Engineer: The site on this target, a YbaB/EbfC-family DNA-binding protein from Pilimelia, centres on a helix arginine with a leucine right beside it. The binder is a nanobody. What are we starting from?
Target sequence: MRSSGGRDADRALAARVDGTYARFQRIREGAEALRRELSSLRVSVSSPDACVRATVDARGRLVDLHLDGSRCVGIDPAILARLITATVGEAAAQATAQVRSHVAAQLPESPAAPDLLADGDASGLLGRYAPGGPHSAGGRP
Starting binder sequence: DVQLQASGGGSVQAGGSLRLSCVASQNDLDDFILGWYRQVPGSQRERVALIYQDKTSYAGSVEGRFTISRDNAKNSIYLQMNNLKPEDSAVYYCRADKAGDYWGQGTQVTVSS

Predicted starting complex, target first:
């Protein structure tokens, strides 16, 4: 196999392009794996006497609320509403902590990781990496 | 970040009274659910009394015997416990609850028959 300076330069360029492409594919695959993990994330928190149990998703949205009928008997409705609000808030805080843990595990050296967590929740991540992302160019605020 | 310090526990004969106190480290507690829980070893923690602004709630087993109150000037909540029974024996914990839980260290109440 003979080589000329042009062919050696062409092979070196092709190898650099392949290496760059492979890095982009790994980053994309890591981001997609993170999105799947966060899409299925559920965090449940109960009040201390198990009267209230709240379940939230990675965005902190309430996806399930359970009130134990026997344990909630006699609670003033205003107090119960406040207890529910507090329990949902604790679940959301734990979900944020778990999102940060998943981001750190999947994108440990990414320069974008601090920006992805700037809001303290998963909203930026899910919007940025969701299928059919809503913010393509043009017309939106 | 709220730190709570509970006190006032002790030993008393059945029919007696105790007053528990809990002092909070901050003075803006209007948005917190404040209250008392109790726990016997090996059991789940039980709600005793809650207070939120001007509303109170009591467990059925203590209604009419216990009174929860608060003093905003002293950043404190209280549990007046009257006509104590042996089944009231437990560690009593004060709690301040909003988007996060803050607990006192507990104070032991022992009621002898």
């Amino acid at each position: 196999m003979r080589s000329s300076g042009g062919r050696d330069a062409d092979r070196a360029l092709a190898a650099r392009v392949d290496g760059t492409y492979a890095r982009f594919q790994r980053i994309r695959e890591g981001a997609e794996a993170l999105r799947r993990e966060l899409s299925s994330l559920r965090v449940s928190v109960s009040s201390p006497d198990a009267c209230v149990r709240a379940t939230v998703d990675a965005r902190g949205r309430l996806v399930d609320l359970h009130l134990d009928g026997s344990r909630c008997v006699g609670i003033d409705p205003a107090i119960l509403a406040r207890l529910i609000t507090a329990t949902v808030g604790e679940a959301a805080a734990q979900a944020t902590a778990q999102v940060r843990s998943h981001v750190a595990a999947q994108l440990p050296e990414s320069p974008a990781a601090p920006d992805l967590l700037a809001d303290g929740d998963a909203s930026g991540l899910l919007g940025r990496y969701a299928p059919g992302g809503p913010h393509s160019a043009g017309g939106r605020p | 970040d709220v730190q709570l310090q509970a006190s006032g526990g002790g030993s008393v004969q059945a029919g007696g009274s105790l007053r528990l106190s809990c002092v909070a480290s901050q003075n803006d507690l209007d948005d917190f659910i404040l209250g008392w829980y109790r726990q016997v070893p090996g059991s789940q923690r039980e709600r005793v009394a809650l207070i939120y602004q001007d509303k109170t709630s009591y467990a059925g087993s203590v209604e009419g015997r216990f009174t929860i109150s608060r003093d905003n000037a002293k950043n404190s909540i209280y549990l007046q416990m009257n006509n104590l029974k042996p089944e009231d024996s437990a560690v009593y914990y004060c709690r301040a609850d909003k988007a996060g839980d803050y607990w006192g260290q507990g104070t032991q109440v022992t009621v002898s028959s």

Analyst: That arginine is the target's R82, and its neighbour is L83. The helix also offers I79 and A86, while nearby loops supply P48, D49, I75 and D76. Everything here is computed, not measured: complexes are modelled, and binding is judged from those models. Binder residues are counted sequentially along the chain, not by an antibody scheme.

In the starting model, the binder's D31 backbone hydrogen-bonds to R82, and I33 rests against R82 and L83. In CDR2, L50 touches I79, Y52 touches I79 and R82, K55 lies against I79 and D76, and the S57 side chain hydrogen-bonds to D76's backbone. In CDR3, R95 meets P48. The framework helps too: R47 pairs its positive charge with D49, Q44 hydrogen-bonds to R71, and Y37 and W103 reach P48.

Engineer: The first variant combines D31E in CDR1, Y52G in CDR2 and G100S in CDR3. Could these mutations give the binder a tighter hold on the target?

Analyst: No, a looser hold is predicted, so the starting design remains the current lead. Y52 had covered the target's I79 and R82, and glycine has no side chain to do that, which may be part of the loss. D31E keeps the acid but lengthens it. The model places none of the three new residues reliably, so their shares can't be separated.

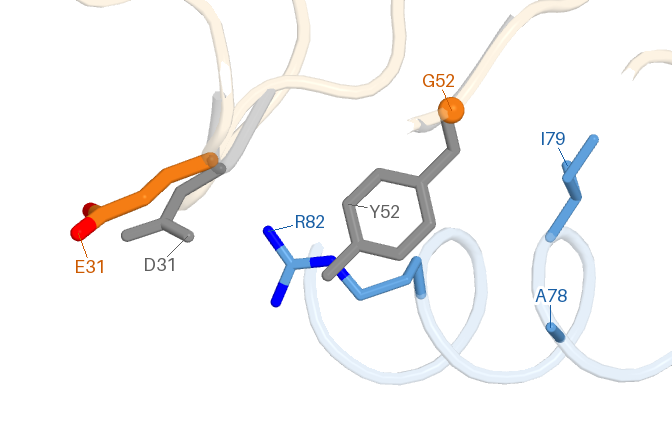
Close-up of Y52G and D31E near the target's A78, I79 and R82, with old side chains gray, new ones orange and target residues blue. Throughout, dashed lines are the polar contacts of just the one model drawn; a bond that most other predictions lack is treated as absent in the text.

Engineer: Next, two CDR2 mutations on the same lead: Y52L and S57N. What's their effect on binding to the target?

Analyst: Neutral, by prediction, and the lead stays put. L52 gives up R82 but touches the target's A78 and I79, a greasy side chain on a greasy patch, which may balance the books. N57 moves its hydrogen bond from the backbone of D76 to that of G74 and leans on I75. The binder's K55 also picks up A78.

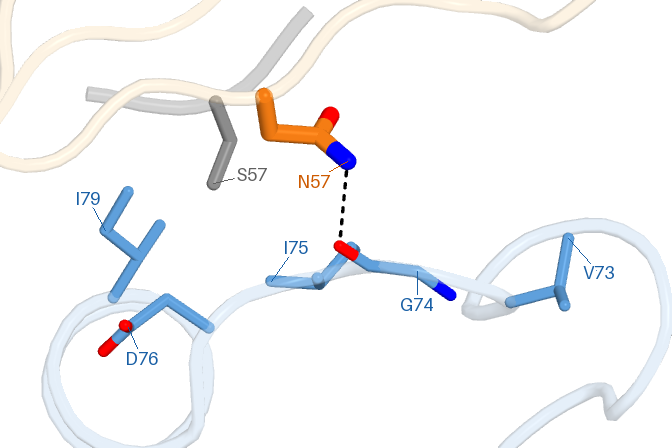
Close-up of S57N beside the target's V73, G74, I75, D76 and I79.

Engineer: Now D31E returns, with S57G in CDR2 and R95H in CDR3. Following these mutations, how does the binder compare with the current lead?

Analyst: It is expected to bind worse, and the lead is unchanged. S57 used its side chain to hydrogen-bond to D76's backbone; glycine cannot, a plausible contributor. R95 had been resting on the target's P48, and the model is unsure where H95 goes. D31E has now appeared in two weaker variants, but never alone.

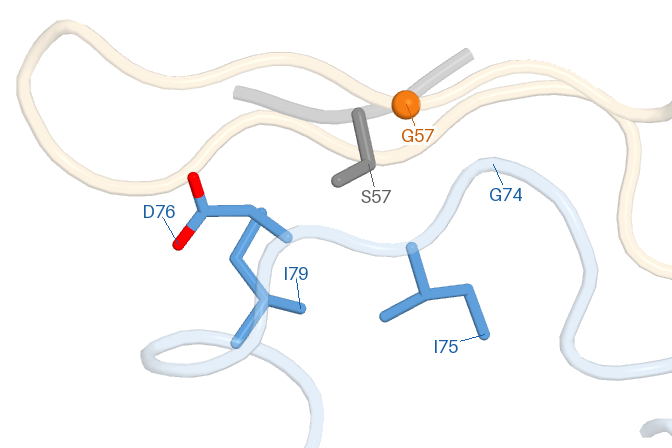
Close-up of S57G beside the target's G74, I75, D76 and I79.

Engineer: Then D30S in CDR1, with D97F and A99V in CDR3. Is binding to the target diminished in this variant?

Analyst: No, it is predicted to be undiminished, though not improved, so the lead stands. D97 only grazed the target's L83 and A86; F97 covers both and reaches P48, as a large hydrophobic ring might. V99 settles against E90, while residue 30 touches nothing steadily before or after. Against those gains, the binder's Y37 loses P48 and D49, and R47 loses some of its contact with D49. The trade may explain the level result.

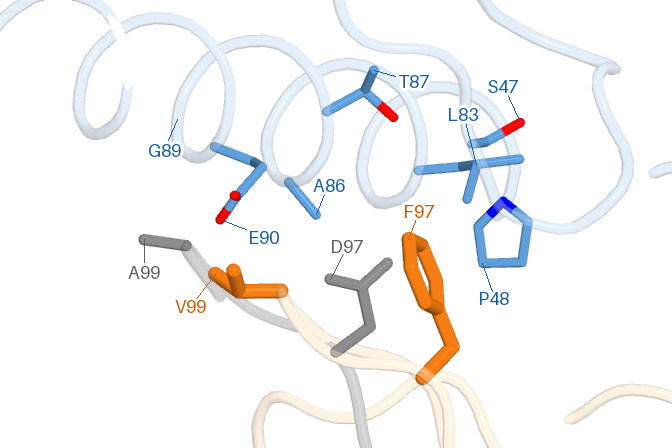
Close-up of D97F and A99V near the target's S47, P48, L83, A86, T87, G89 and E90.

Engineer: Back in CDR2, L50V comes with Y52N. Would this variant bind the target better or worse than the current lead?

Analyst: Much worse, according to the prediction; the lead is kept. L50 and Y52 both sat on the target's I79, with Y52 also on R82. Valine is smaller than leucine, and asparagine is polar with no aromatic ring, so less greasy cover for I79 is a reasonable inference. The model finds no dependable position for either replacement.

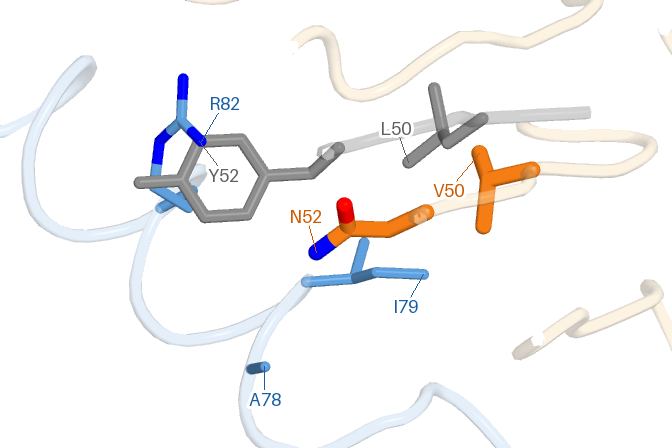
Close-up of Y52N and L50V near the target's A78, I79 and R82.

Engineer: Position 50 again, now L50I, with R95W and G100L in CDR3. Could they give the binder a tighter hold on the target?

Analyst: No, the modelled hold stays similar, and the lead doesn't change. I50 keeps the contact with I79, consistent with isoleucine matching leucine in size and greasiness. W95 stays on the target's P48 and extends to L83, while L100 makes only slight contact with E90 and A93. One possible drawback is that the binder's D101 now sits near E90, and both are negative.

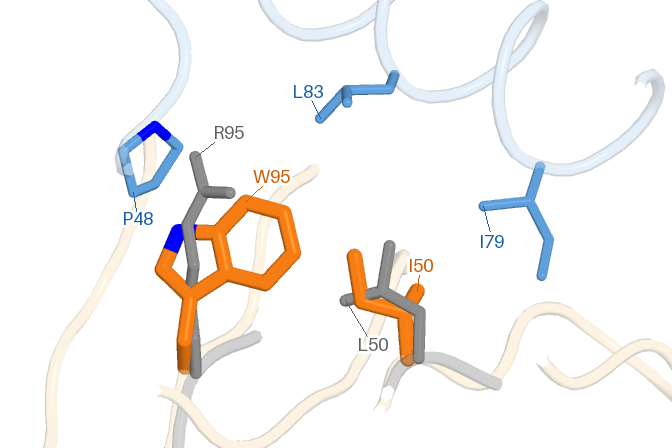
Close-up of R95W and L50I near the target's P48, I79 and L83.

Engineer: The next variant carries I33L in CDR1, Y52W in CDR2 and A99M in CDR3. What's the effect on binding to the target?

Analyst: Positive, by prediction, so all three mutations go into a new lead. L33 keeps I33's contacts with R82 and L83. W52 stays on R82 but gives up I79; its broad aromatic ring may suit the positively charged arginine. M99 has no steady contact, and D31's backbone bond to R82 disappears. The contact list alone wouldn't have forecast a gain, and nothing isolates its source.

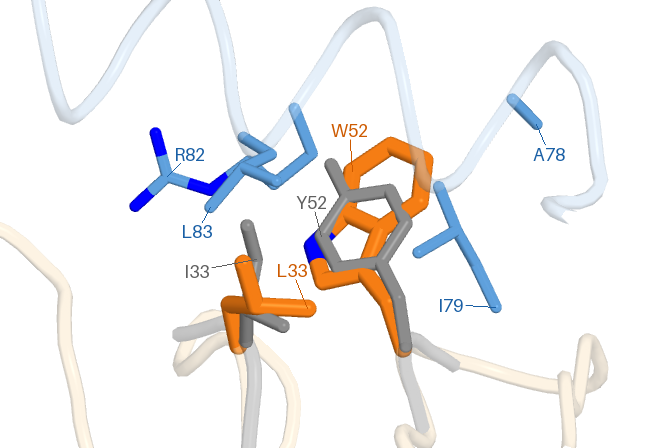
Close-up of I33L and Y52W near the target's A78, I79, R82 and L83.

Engineer: On that lead, R95Y and D101P both change CDR3. How does the binder now compare with the current lead?

Analyst: It is predicted to bind better, and both mutations are carried forward. Y95 rests on the target's P48, as R95 did. D101 had no steady partner, whereas P101 lies against E90. That added contact may help, but the two mutations came together, so the credit stays shared.

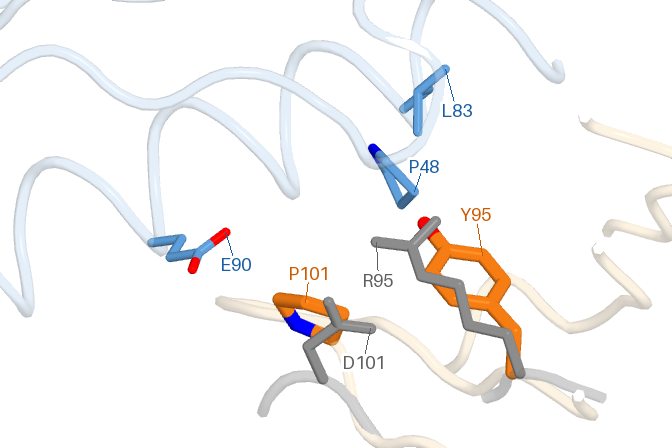
Close-up of R95Y and D101P near the target's P48, L83 and E90.

Engineer: Now K55M in CDR2, with Y95L and P101L in CDR3. Is binding to the target diminished in this variant?

Analyst: Yes, severely diminished in the prediction, and the lead is retained. K55 lay along the target's I79 and D76. Methionine could still offer a greasy chain, but not the positive charge that suits acidic D76, so that loss may matter. Y95 and P101 had touched P48 and E90. None of the replacements has a trustworthy placement, so blame can't be assigned.

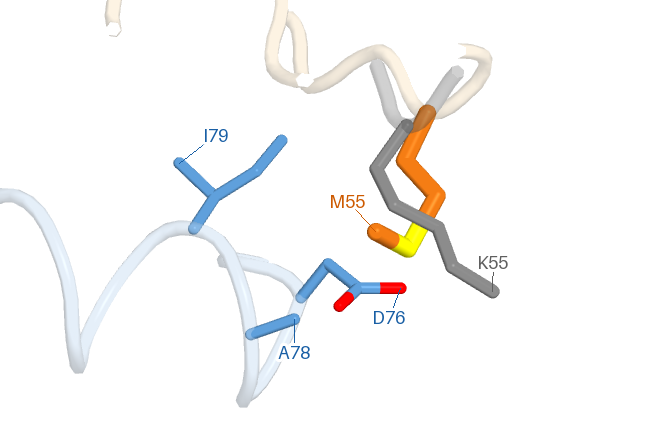
Close-up of K55M near the target's D76, A78 and I79.

Engineer: Three CDR2 mutations follow: L50Q, S57L and Y58F. Would this variant bind the target better or worse than the current lead?

Analyst: Much worse, the model suggests, so the lead holds. Q50 puts a polar group where L50 met greasy I79, and L57 cannot make S57's side-chain hydrogen bond to D76's backbone. Either could contribute. Y58 had no steady contact with the target, so Y58F is harder to judge.

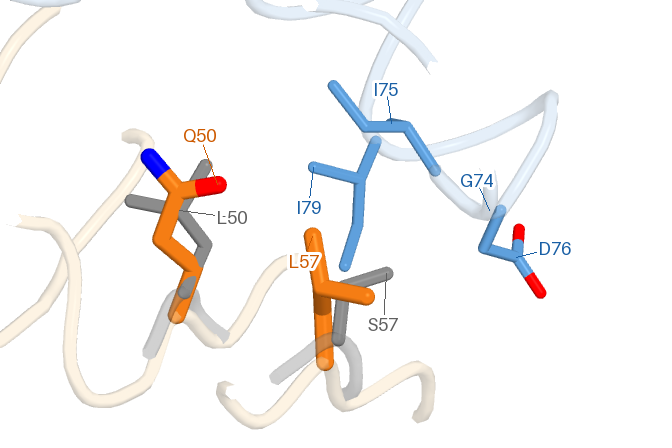
Close-up of S57L and L50Q near the target's G74, I75, D76 and I79.

Engineer: Two histidines next: S57H in CDR2 and P101H in CDR3. Could they give the binder a tighter hold on the target?

Analyst: No, a looser hold is predicted, and the lead stays. Yet the contacts look richer. H57 hydrogen-bonds to G74's backbone instead of D76's and touches I75. H101 keeps E90, adds P48 and A86, and hydrogen-bonds to T87. The binder's K55 even pairs its charge with D76. These contacts don't explain the drop; a longer list isn't necessarily a better interface.

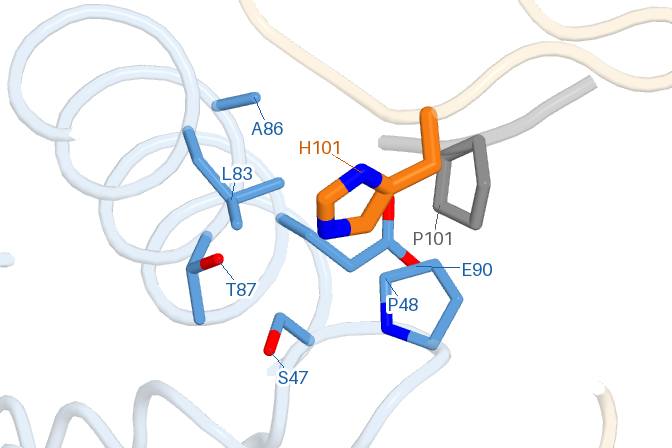
Close-up of P101H near the target's S47, P48, L83, A86, T87 and E90.

Engineer: Then Y58K in CDR2, with Y95P and D97G in CDR3. What's the effect on binding to the target?

Analyst: Negative, by prediction; nothing is carried forward. P95 loses Y95's contact with the target's P48, and G97 has only slight contact with A86 and E90 where D97 sat firmly on A86. Less side chain at both positions may leave that surface poorly covered. Residue 58 has no steady contact either way.

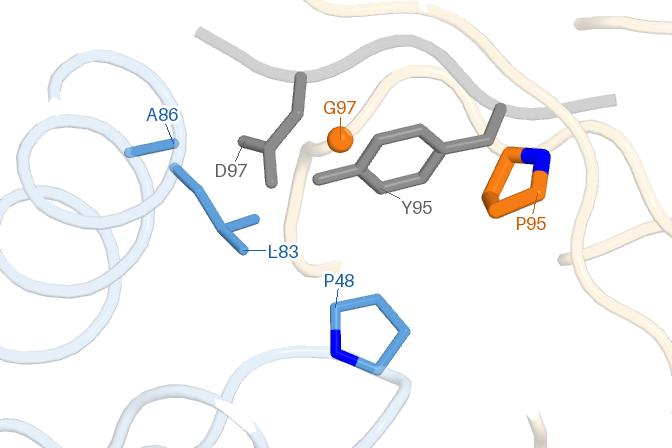
Close-up of D97G and Y95P near the target's P48, L83 and A86.

Engineer: The same lead now takes Q53E and S57T in CDR2 and Y95T in CDR3. How does it compare with the current lead?

Analyst: It is expected to bind better, and all three mutations enter the new lead. T57 keeps the side-chain hydrogen bond to D76's backbone and adds contact with I75, perhaps through threonine's extra methyl group. T95 lets go of P48, but P101 picks it up; D97 loses A86. E53 has no steady contact, so its role is unclear.

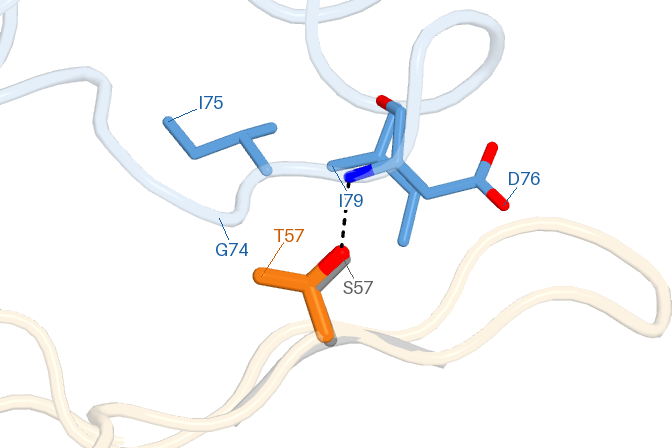
Close-up of S57T near the target's G74, I75, D76 and I79.

Engineer: From there, W52Y and T57F in CDR2. Is binding to the target diminished in this variant?

Analyst: Yes, diminished, by prediction, and the lead survives. Y52 still touches R82. F57 covers the target's G74 and I75, but its side chain can't hydrogen-bond to D76's backbone, a likely cost. Elsewhere, L33 loses R82, Y37 loses D49 and Q44 loses R71, while K98's backbone gains a bond to R82.

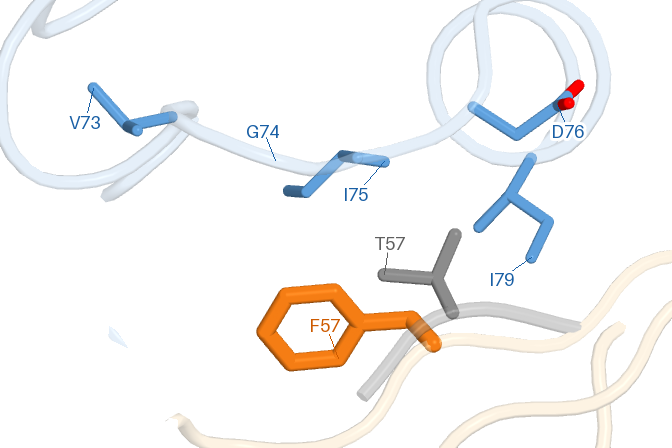
Close-up of T57F near the target's V73, G74, I75, D76 and I79.

Engineer: Next, L33H in CDR1 and T56I in CDR2. Would this variant bind the target better or worse than the current lead?

Analyst: Worse, the prediction says, leaving the lead in place. H33 still touches R82 and L83, though its more polar ring may suit the leucine less. Residue 56 is marginal in both versions: T56 grazes D76 and I79, I56 only I79. P101 also loses the target's P48.

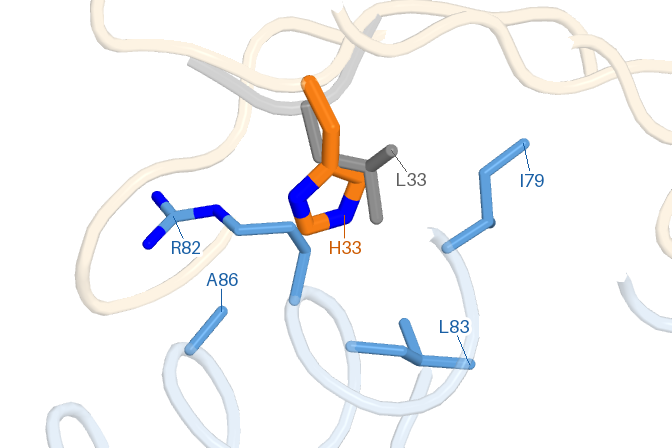
Close-up of L33H near the target's I79, R82, L83 and A86.

Engineer: And T57D in CDR2 with G100H in CDR3: could they give the binder a tighter hold on the target?

Analyst: No, a much looser hold is predicted, and the lead is unchanged. D57 keeps the bond to D76's backbone and touches I75 and I79, but it brings a negative charge close to acidic D76, a plausible penalty. K55 loses D76 and P101 loses P48. H100 gives up G100's backbone-to-backbone bond with A86, though M99 gains one with E90.

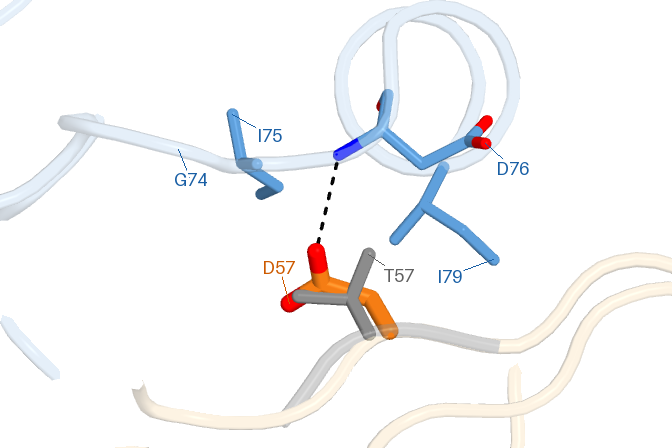
Close-up of T57D near the target's G74, I75, D76 and I79.

Engineer: Which design stands as the overall best?

Analyst: The lead that came from Q53E, S57T and Y95T. Against the start it carries I33L, Y52W, Q53E, S57T, R95T, A99M and D101P, and it is predicted to bind far better.
Final binder sequence: DVQLQASGGGSVQAGGSLRLSCVASQNDLDDFLLGWYRQVPGSQRERVALIWEDKTTYAGSVEGRFTISRDNAKNSIYLQMNNLKPEDSAVYYCTADKMGPYWGQGTQVTVSS

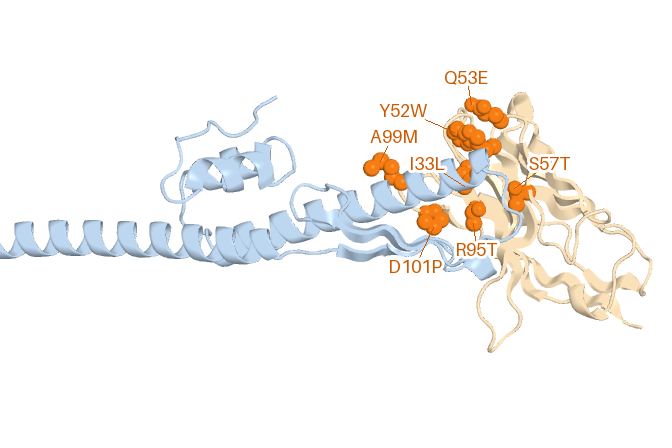
The whole final complex, with the target pale blue, the binder pale orange and the side chains that differ from the start shown as orange spheres.

Engineer: So what does this target want from a binder?

Analyst: The predictions favor a greasy, well-filled centre with polar contacts around it. At position 50, leucine or isoleucine suits the target's I79; the variants with valine or glutamine fell far behind, though always with other mutations. Position 33 favors leucine against R82 and L83. At 52, a large side chain looks best: tryptophan is in the best design, leucine held level, and the variants with glycine or asparagine lost ground.

Position 57 favors a small side chain that can hydrogen-bond to D76's backbone, with threonine also touching I75. Glycine, leucine and phenylalanine lose that bond, and aspartate keeps it but adds an unwelcome charge. Keep K55 near acidic D76, and keep the framework's R47 and Q44, which meet D49 and R71 and were never varied.

CDR3 is less settled. Proline at 101 is favored over the leucine and histidine tried, and glycine at 100 has a backbone bond to A86 in the final model. Position 95 tolerates losing P48 when P101 covers it. Avoid D31E, which fell short in both combinations. Most mutations travelled in groups, so these are leanings to test singly, and whether any design truly binds remains unknown.